Interviewer: The target is a bacterial type II toxin-antitoxin system HicB family antitoxin, with this sequence: MKYKGYEAIIEYDEEDRLFFGRVINIKDIIVFDGLSVDELEQSFQDVIDEYLADCQALNKTPEKPLSKSSSSINAG

The starting nanobody, numbered sequentially along its chain, is: DVQLVESGGGLVHPGGSLRLSCAASGRTSSIKLVGWFRQAPGKDREFVAAINWGTGITYYADSVQGRFTISRDNDKNSVYLQMNSLKPEDTAVYYCAASLVLSLSVTDGPDQYWGRGTQVTVSS

The predicted pose of the binder on its target:
């Protein structure tokens, strides 16, 4: 699941009947959950938008995940 | 406001175990995430473990996965970190952190609160 350059892994908790996710490839911890896929996707977008807004308010550069470059692999 | 008090740190031999506690007070009904961070001398603070206060879902750093367990005690408004198979590399000040949103930053975060820390030393 991807949004604004952030990627998350998703799991399903059968006991609670709840989808949950965590943003990967960053040091900060950003998590989200939802009772349906639609709620989960909305929750993911909401926490990313909130994170970016909070970084702006704190004059903090948002942490960006490592992303694979398609054109300059191992070129420096 | 949220106040956090850590306890349970100490000196232990390699392979030993410790249980850290973090007691939350104040506006605890607004907490969404609680986690543990640690900082070794001369190193940056790093994430250890977190628990979603409402769902009970847990998250761990790769370096502690399978050795540490985070849990919550609803009766005591407390979070615990059970640390097993401790290594000298686990030596650090351990900080409890709580957030009113679904994110925890290693530095500054919005609506995020820190405890004062408890020392854990793993030494022969």
């Amino acid at each position: 699941m991807k949004y604004k350059g952030y990627e998350a892994i998703i799991e399903y908790d059968e006991e609670d009947r709840l989808f949950f996710g965590r943003v990967i490839n960053i040091k900060d911890i950003i998590v989200f959950d939802g009772l349906s896929v639609d709620e989960l996707e909305q929750s993911f977008q909401d926490v990313i938008d909130e994170y970016l807004a909070d970084c702006q308010a704190l004059n903090k550069t948002p942490e960006k995940p490592l992303s694979k470059s398609s054109s300059s692999i191992n070129a420096g | 406001d949220v106040q956090l008090v850590e306890s349970g740190g100490g000196l232990v031999h390699p392979g030993g175990s410790l249980r850290l506690s973090c007691a939350a007070s104040g506006r605890t009904s607004s907490i969404k995430l609680v986690g543990w961070f640690r900082q070794a001398p001369g190193k940056d603070r790093e994430f250890v473990a977190a628990i979603n206060w409402g769902t009970g879902i847990t998250y761990y750093a790769d370096s502690v996965q399978g050795r540490f367990t985070i849990s919550r005690d609803n009766d005591k408004n407390s979070v615990y970190l059970q640390m097993n198979s401790l290594k000298p590399e686990d030596t650090a000040v351990y900080y409890c952190a709580a957030s009113l949103v679904l994110s925890l930053s290693v530095t500054d975060g919005p609506d995020q609160y820190w405890g004062r820390g408890t020392q854990v030393t793993v030494s022969s």

Designer: All structures, and all verdicts on whether a swap strengthens, weakens or preserves binding, are computed rather than measured.

Interviewer: What do Ser103Tyr and Val106Tyr do together in the binder's CDR3?

Designer: Predicted affinity is much higher, making this candidate the incumbent. Ser103 touched only the target's Ile30; Tyr103 also reaches helix residues Glu50, Tyr51 and Asp54, hydrogen bonding to the last. Tyr106 keeps a backbone hydrogen bond to target Asp28 and adds contact with Lys27. The larger rings probably bury more surface, though their shares are unresolved.

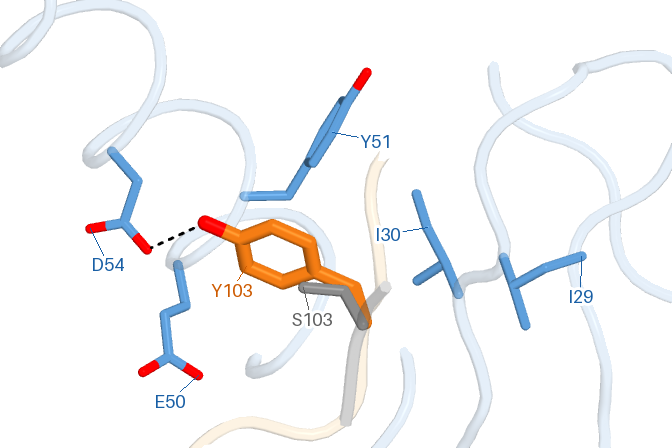
Ser103Tyr near Ile30, Glu50, Tyr51 and Asp54, with the old side chain gray, the new one orange and target residues blue. The close-ups each come from a single predicted structure, whose polar contacts are dashed; the discussion ignores those that don't recur across predictions.

Interviewer: And Leu104Phe, next door?

Designer: It is predicted to bind more weakly. The backbone bond to target Ile29 survives and the ring adds packing there, but binder Asp108 and Pro110 lose contacts with Lys60 and Asp54, respectively. The bulk may displace the loop.

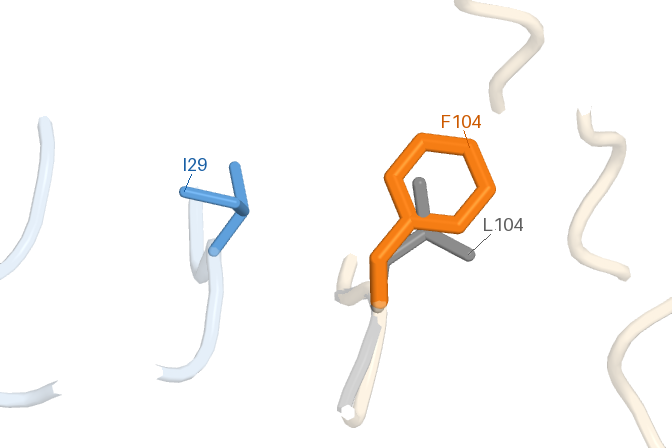
Leu104Phe beside target Ile29.

Interviewer: What about Asp108Tyr, further along CDR3?

Designer: This candidate is superior by the score and becomes the incumbent. Tyr108 retains the backbone hydrogen bond to target Lys60 and now rests against that residue, whose long hydrocarbon stem plausibly suits a ring.

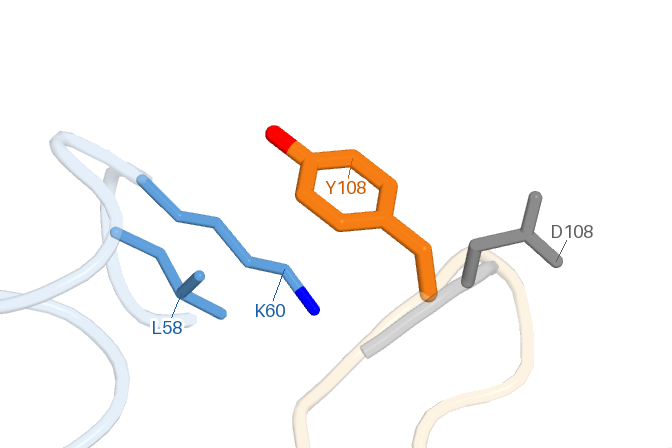
Asp108Tyr with target Leu58 and Lys60.

Interviewer: How does Pro110Asp fare in the same loop?

Designer: Predicted affinity is lower. Proline lay against target Asp54 and Leu58, while aspartate keeps only Leu58. Binder Asp111 also ends up near Asp54, suggesting repulsion.

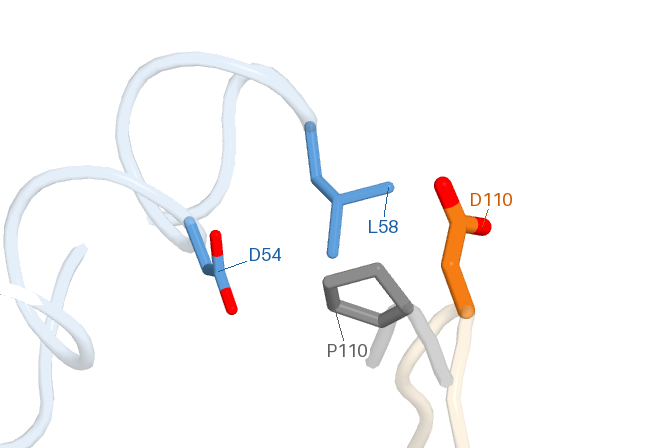
Pro110Asp with target Asp54 and Leu58.

Interviewer: Suppose Pro110Asp comes with Tyr59Phe in CDR2?

Designer: That pair is also inferior by the score. Phe59 covers target Phe20, Arg22 and Val31 just as tyrosine did. Position 110 again loses Asp54, and binder Asp111 again approaches that acid, so the same problem probably persists.

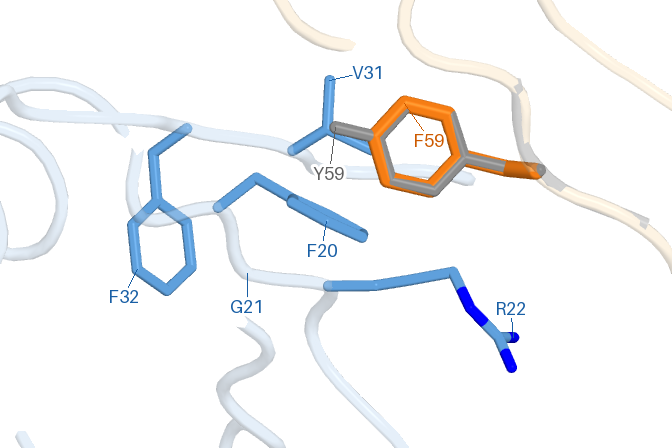
Tyr59Phe near target Phe20, Arg22 and Val31.

Interviewer: And Tyr59Phe with Asp111Lys in CDR3?

Designer: It is predicted to bind more tightly, and both swaps enter the incumbent. Asp111 had no stable contact, whereas Lys111 forms salt bridges with target Glu50 and Asp54. Since Phe59's contacts are unchanged, charge pairing is the likelier explanation, although neither swap is tested alone.

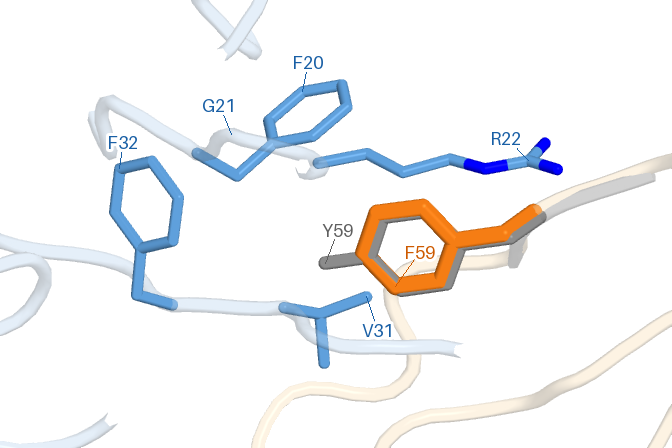
Tyr59Phe with the target's Phe20, Gly21, Arg22, Val31 and Phe32.

Interviewer: What happens with Tyr106Met?

Designer: Predicted affinity is lower. Methionine preserves the contacts with target Lys27 and Asp28, but binder Tyr108 stops packing against Lys60. The ring at 106 may help organize the loop.

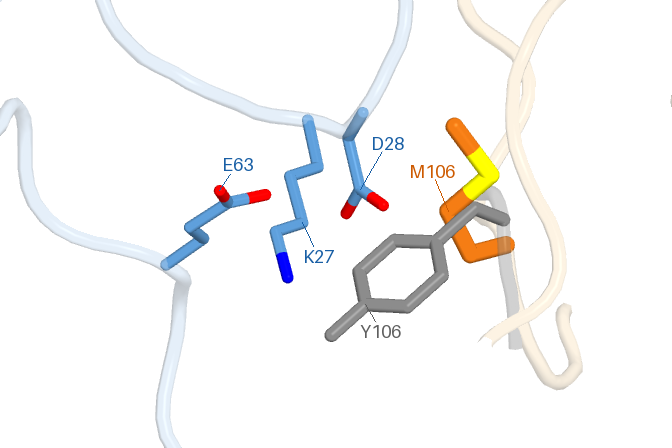
Tyr106Met near target Lys27, Asp28 and Glu63.

Interviewer: Phe59Ile together with Leu104Met?

Designer: The candidate is predicted to bind more weakly. Ile59 holds target Arg22 and Val31 but misses Phe20, giving up an aromatic pairing. Met104 keeps its backbone bond to Ile29, while the binder's framework Phe37 loses touch with that residue. Either swap could be responsible.

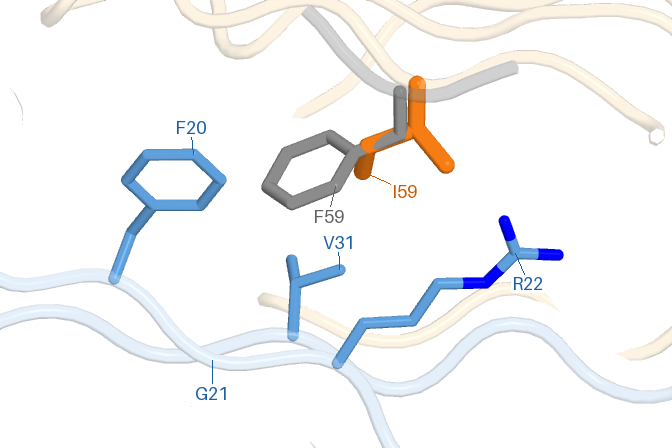
Phe59Ile near target Phe20, Arg22 and Val31.

Interviewer: How about Leu33Ser in CDR1, plus Leu104Ile?

Designer: By the score, it is far inferior. Leu33 leaned on target Val31, and the small, polar serine finds no lasting partner. Ile104 still bonds to Ile29 through its backbone. Lost hydrophobic cover is a plausible cause, but isoleucine's branching may also matter.

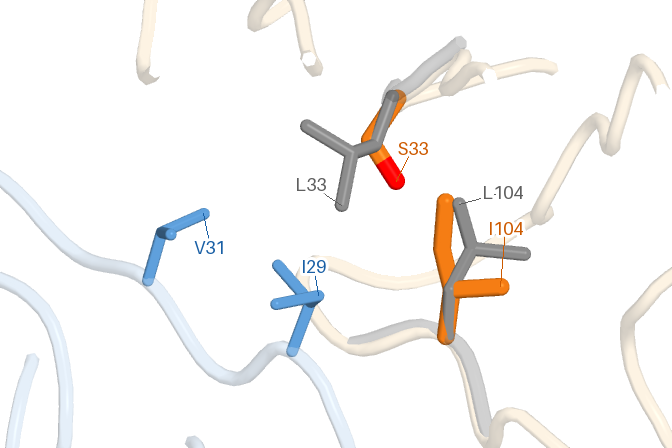
Leu104Ile and Leu33Ser with target Ile29 and Val31.

Interviewer: What does Ser105Pro do in CDR3?

Designer: Predicted affinity is much lower. Serine hydrogen bonded to target Asp28 and Lys60; proline, with no hydroxyl or backbone NH, only grazes them. Binder Phe37, Tyr108 and Pro110 also shed contacts, suggesting wider disruption.

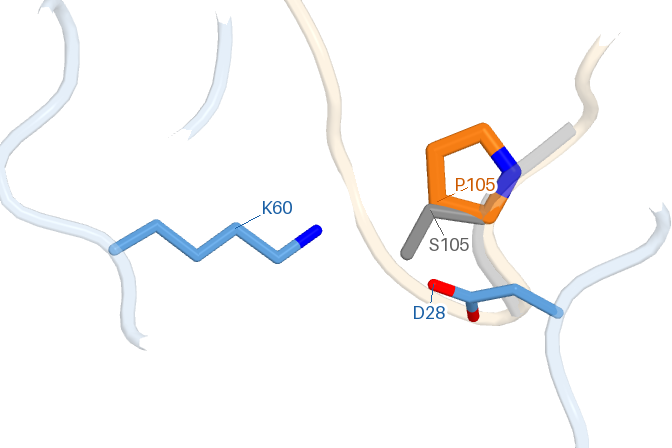
Ser105Pro with target Asp28 and Lys60.

Interviewer: And Tyr106Glu?

Designer: It is predicted to bind far more weakly. Both the packing against target Lys27 and the backbone bond to Asp28 disappear, along with several contacts elsewhere. An acid may be unwelcome so near Asp28.

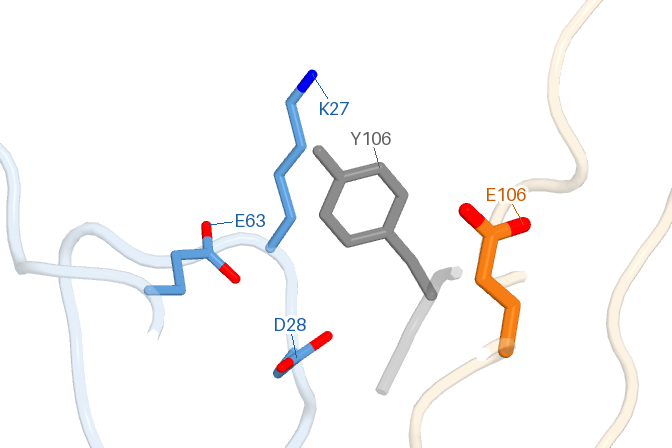
Tyr106Glu near target Lys27, Asp28 and Glu63.

Interviewer: What if Phe59Tyr and Tyr103Ser restore two starting residues?

Designer: The result is much inferior by the score. Position 59 keeps its partners, but Ser103 retains only target Ile30, surrendering Glu50, Tyr51 and Asp54. That points toward Tyr103, without isolating it.

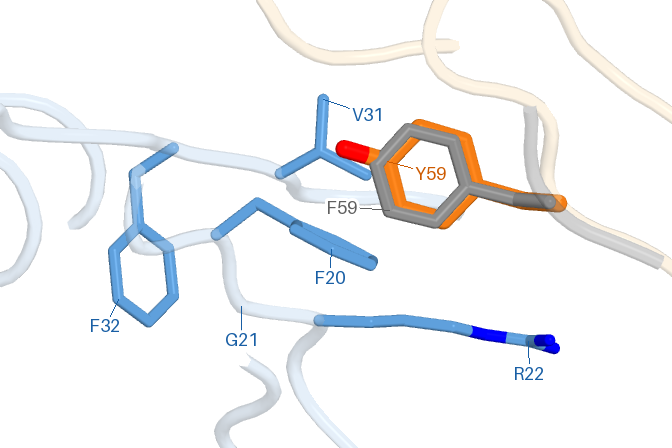
Phe59Tyr near target Phe20, Arg22 and Val31.

Interviewer: Thr55Gln in CDR2, with Pro110Leu?

Designer: Predicted affinity is lower. Gln55 still meets target Leu18, and Leu110 still meets Asp54 and Leu58, so the contacts don't explain the drop.

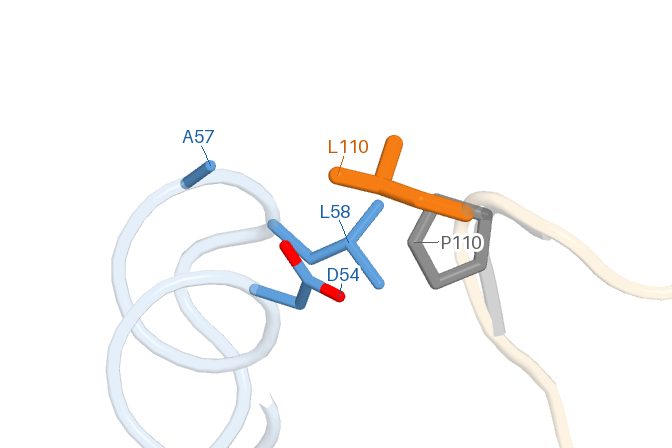
Pro110Leu with target Asp54, Ala57 and Leu58.

Interviewer: How do Leu102Val and Lys111Arg fare in CDR3?

Designer: This candidate is predicted to bind much more weakly. Val102 keeps the backbone bond to target Val31, but its packing moves from Val31 to Val47. Arg111 bridges to Asp54 alone, dropping Glu50, and binder Asn52 loses its hydrogen bond to Asp33. Similar chemistry apparently doesn't ensure a similar fit.

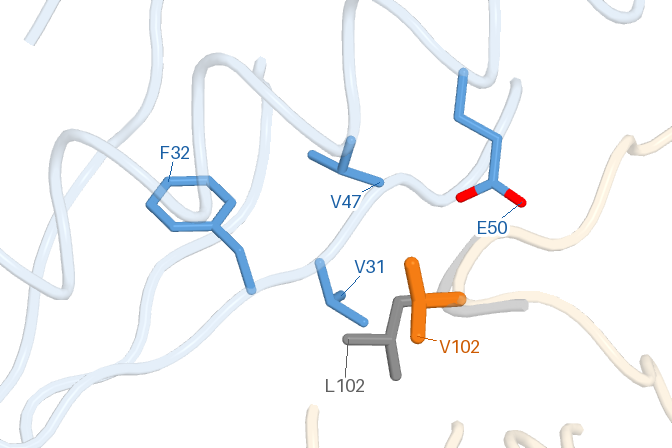
Leu102Val near target Val31, Phe32, Val47 and Glu50.

Interviewer: And reverting with Tyr106Val and Tyr108Asp?

Designer: The pair is inferior by the score. Val106 maintains the contacts with target Lys27 and Asp28, but Asp108 scarcely reaches Lys60, where tyrosine both packed and bonded. This agrees with the earlier gain from Tyr108 alone.

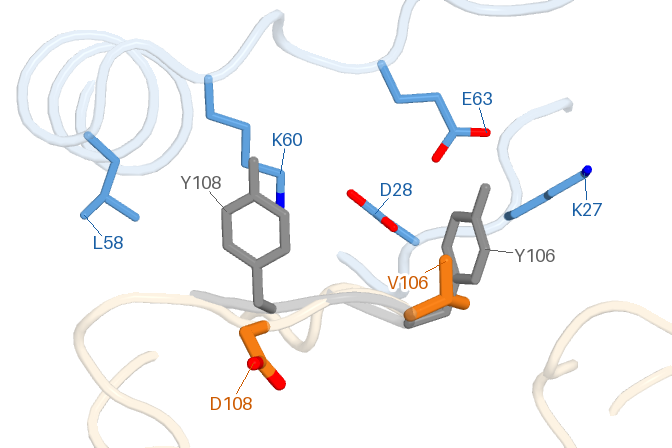
Tyr106Val and Tyr108Asp near target Lys27, Asp28, Leu58 and Lys60.

Interviewer: What about Ser105Arg with Tyr108Leu?

Designer: Predicted affinity is far lower. Arg105 gains a salt bridge to target Asp28 and contacts with Tyr51, but gives up serine's bond to Lys60. Leu108 keeps only its backbone bond to Lys60. The new contacts seem not to repay the looser hold on that lysine.

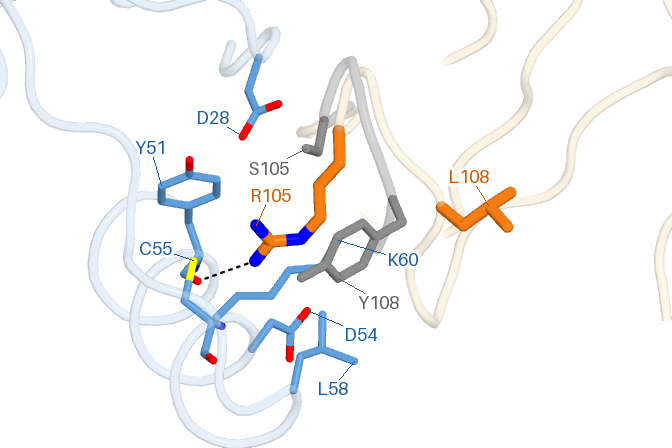
Ser105Arg and Tyr108Leu near target Asp28, Tyr51 and Lys60.

Interviewer: Leu102Gly alongside Tyr103Ser?

Designer: It is predicted to bind much more weakly. Glycine preserves the backbone bond to target Val31 but has no side chain to pack, and Ser103 again abandons the helix. Two framework contacts also go. Backbone pairing probably needs side-chain support here.

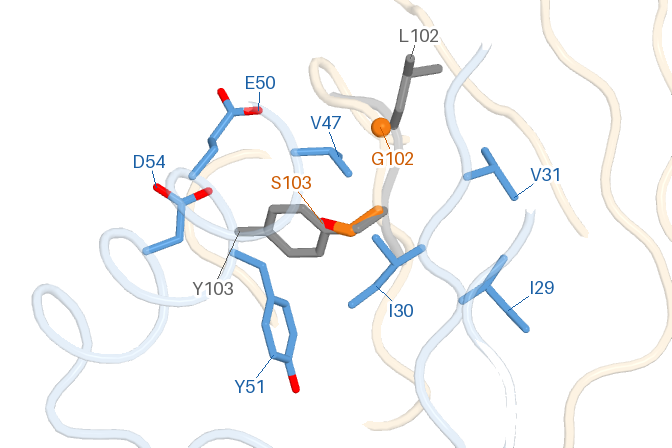
Tyr103Ser and Leu102Gly near target Ile30, Val31, Glu50, Tyr51 and Asp54.

Interviewer: And Ser105Glu alone?

Designer: By the score, it is inferior. Glutamate replaces serine's hydrogen bonds with a salt bridge to target Lys60, but crowds the like-charged Asp28. A small neutral hydroxyl can serve both neighbors, whereas either charge probably conflicts with one.

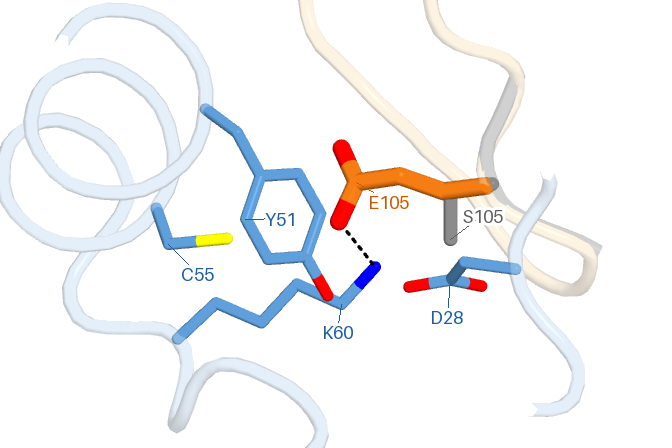
Ser105Glu near target Asp28, Tyr51 and Lys60.

Interviewer: What do Tyr103Met and Ser105Asn give?

Designer: Predicted affinity is much lower. Met103 touches target Ile30, Glu50 and Tyr51 but loses Asp54, having no hydroxyl to offer. Asn105 bonds to Asp28 only, and binder Thr107 and Tyr108 also lose contacts with Lys60. Both swaps may contribute.

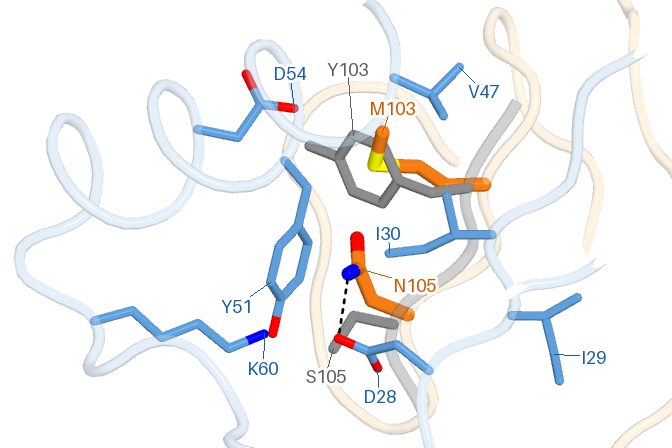
Tyr103Met and Ser105Asn near target Asp28, Ile30, Tyr51, Asp54 and Lys60.

Interviewer: Which design comes out best overall?

Designer: The incumbent carrying Tyr59Phe, Ser103Tyr, Val106Tyr, Asp108Tyr and Asp111Lys. It has a confidently modelled interface and is predicted to bind far more tightly than the start. Its sequence is: DVQLVESGGGLVHPGGSLRLSCAASGRTSSIKLVGWFRQAPGKDREFVAAINWGTGITFYADSVQGRFTISRDNDKNSVYLQMNSLKPEDTAVYYCAASLVLYLSYTYGPKQYWGRGTQVTVSS

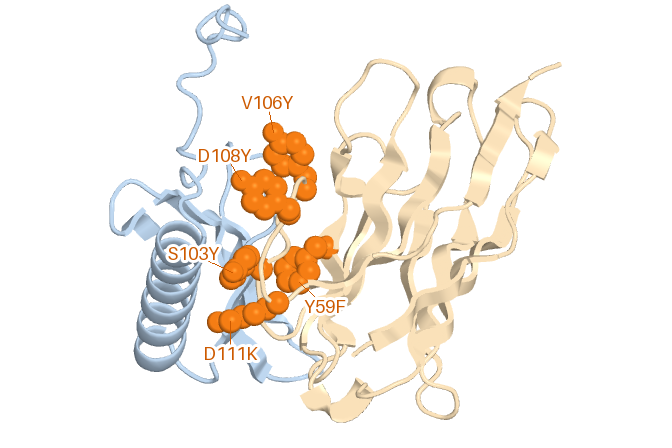
The final complex, with the target pale blue, the binder pale orange and side chains that differ from the start as orange spheres.

Interviewer: So what does this target want from a binder?

Designer: The predictions favor a CDR3 that pairs its backbone with target Ile29 and Val31, using leucines at binder positions 104 and 102. They favor Tyr103 spanning Ile30 and the helix, a small Ser105 between Asp28 and Lys60, and tyrosines at 106 and 108 against Lys27 and Lys60. Binder Pro110 and Lys111 suit the helix around the acidic Glu50 and Asp54. Outside CDR3, hydrophobic Leu33 and an aromatic residue at 59 cover the target's Val31, with that ring also meeting Phe20, though the evidence comes from paired swaps.

The predictions disfavor acids at binder positions 106, 108, 110 and 111, charge or proline at 105, a bulky ring at 104, and smaller side chains at 33, 102 and 103. Above all, a new contact tends not to help when it costs the loop its existing ones.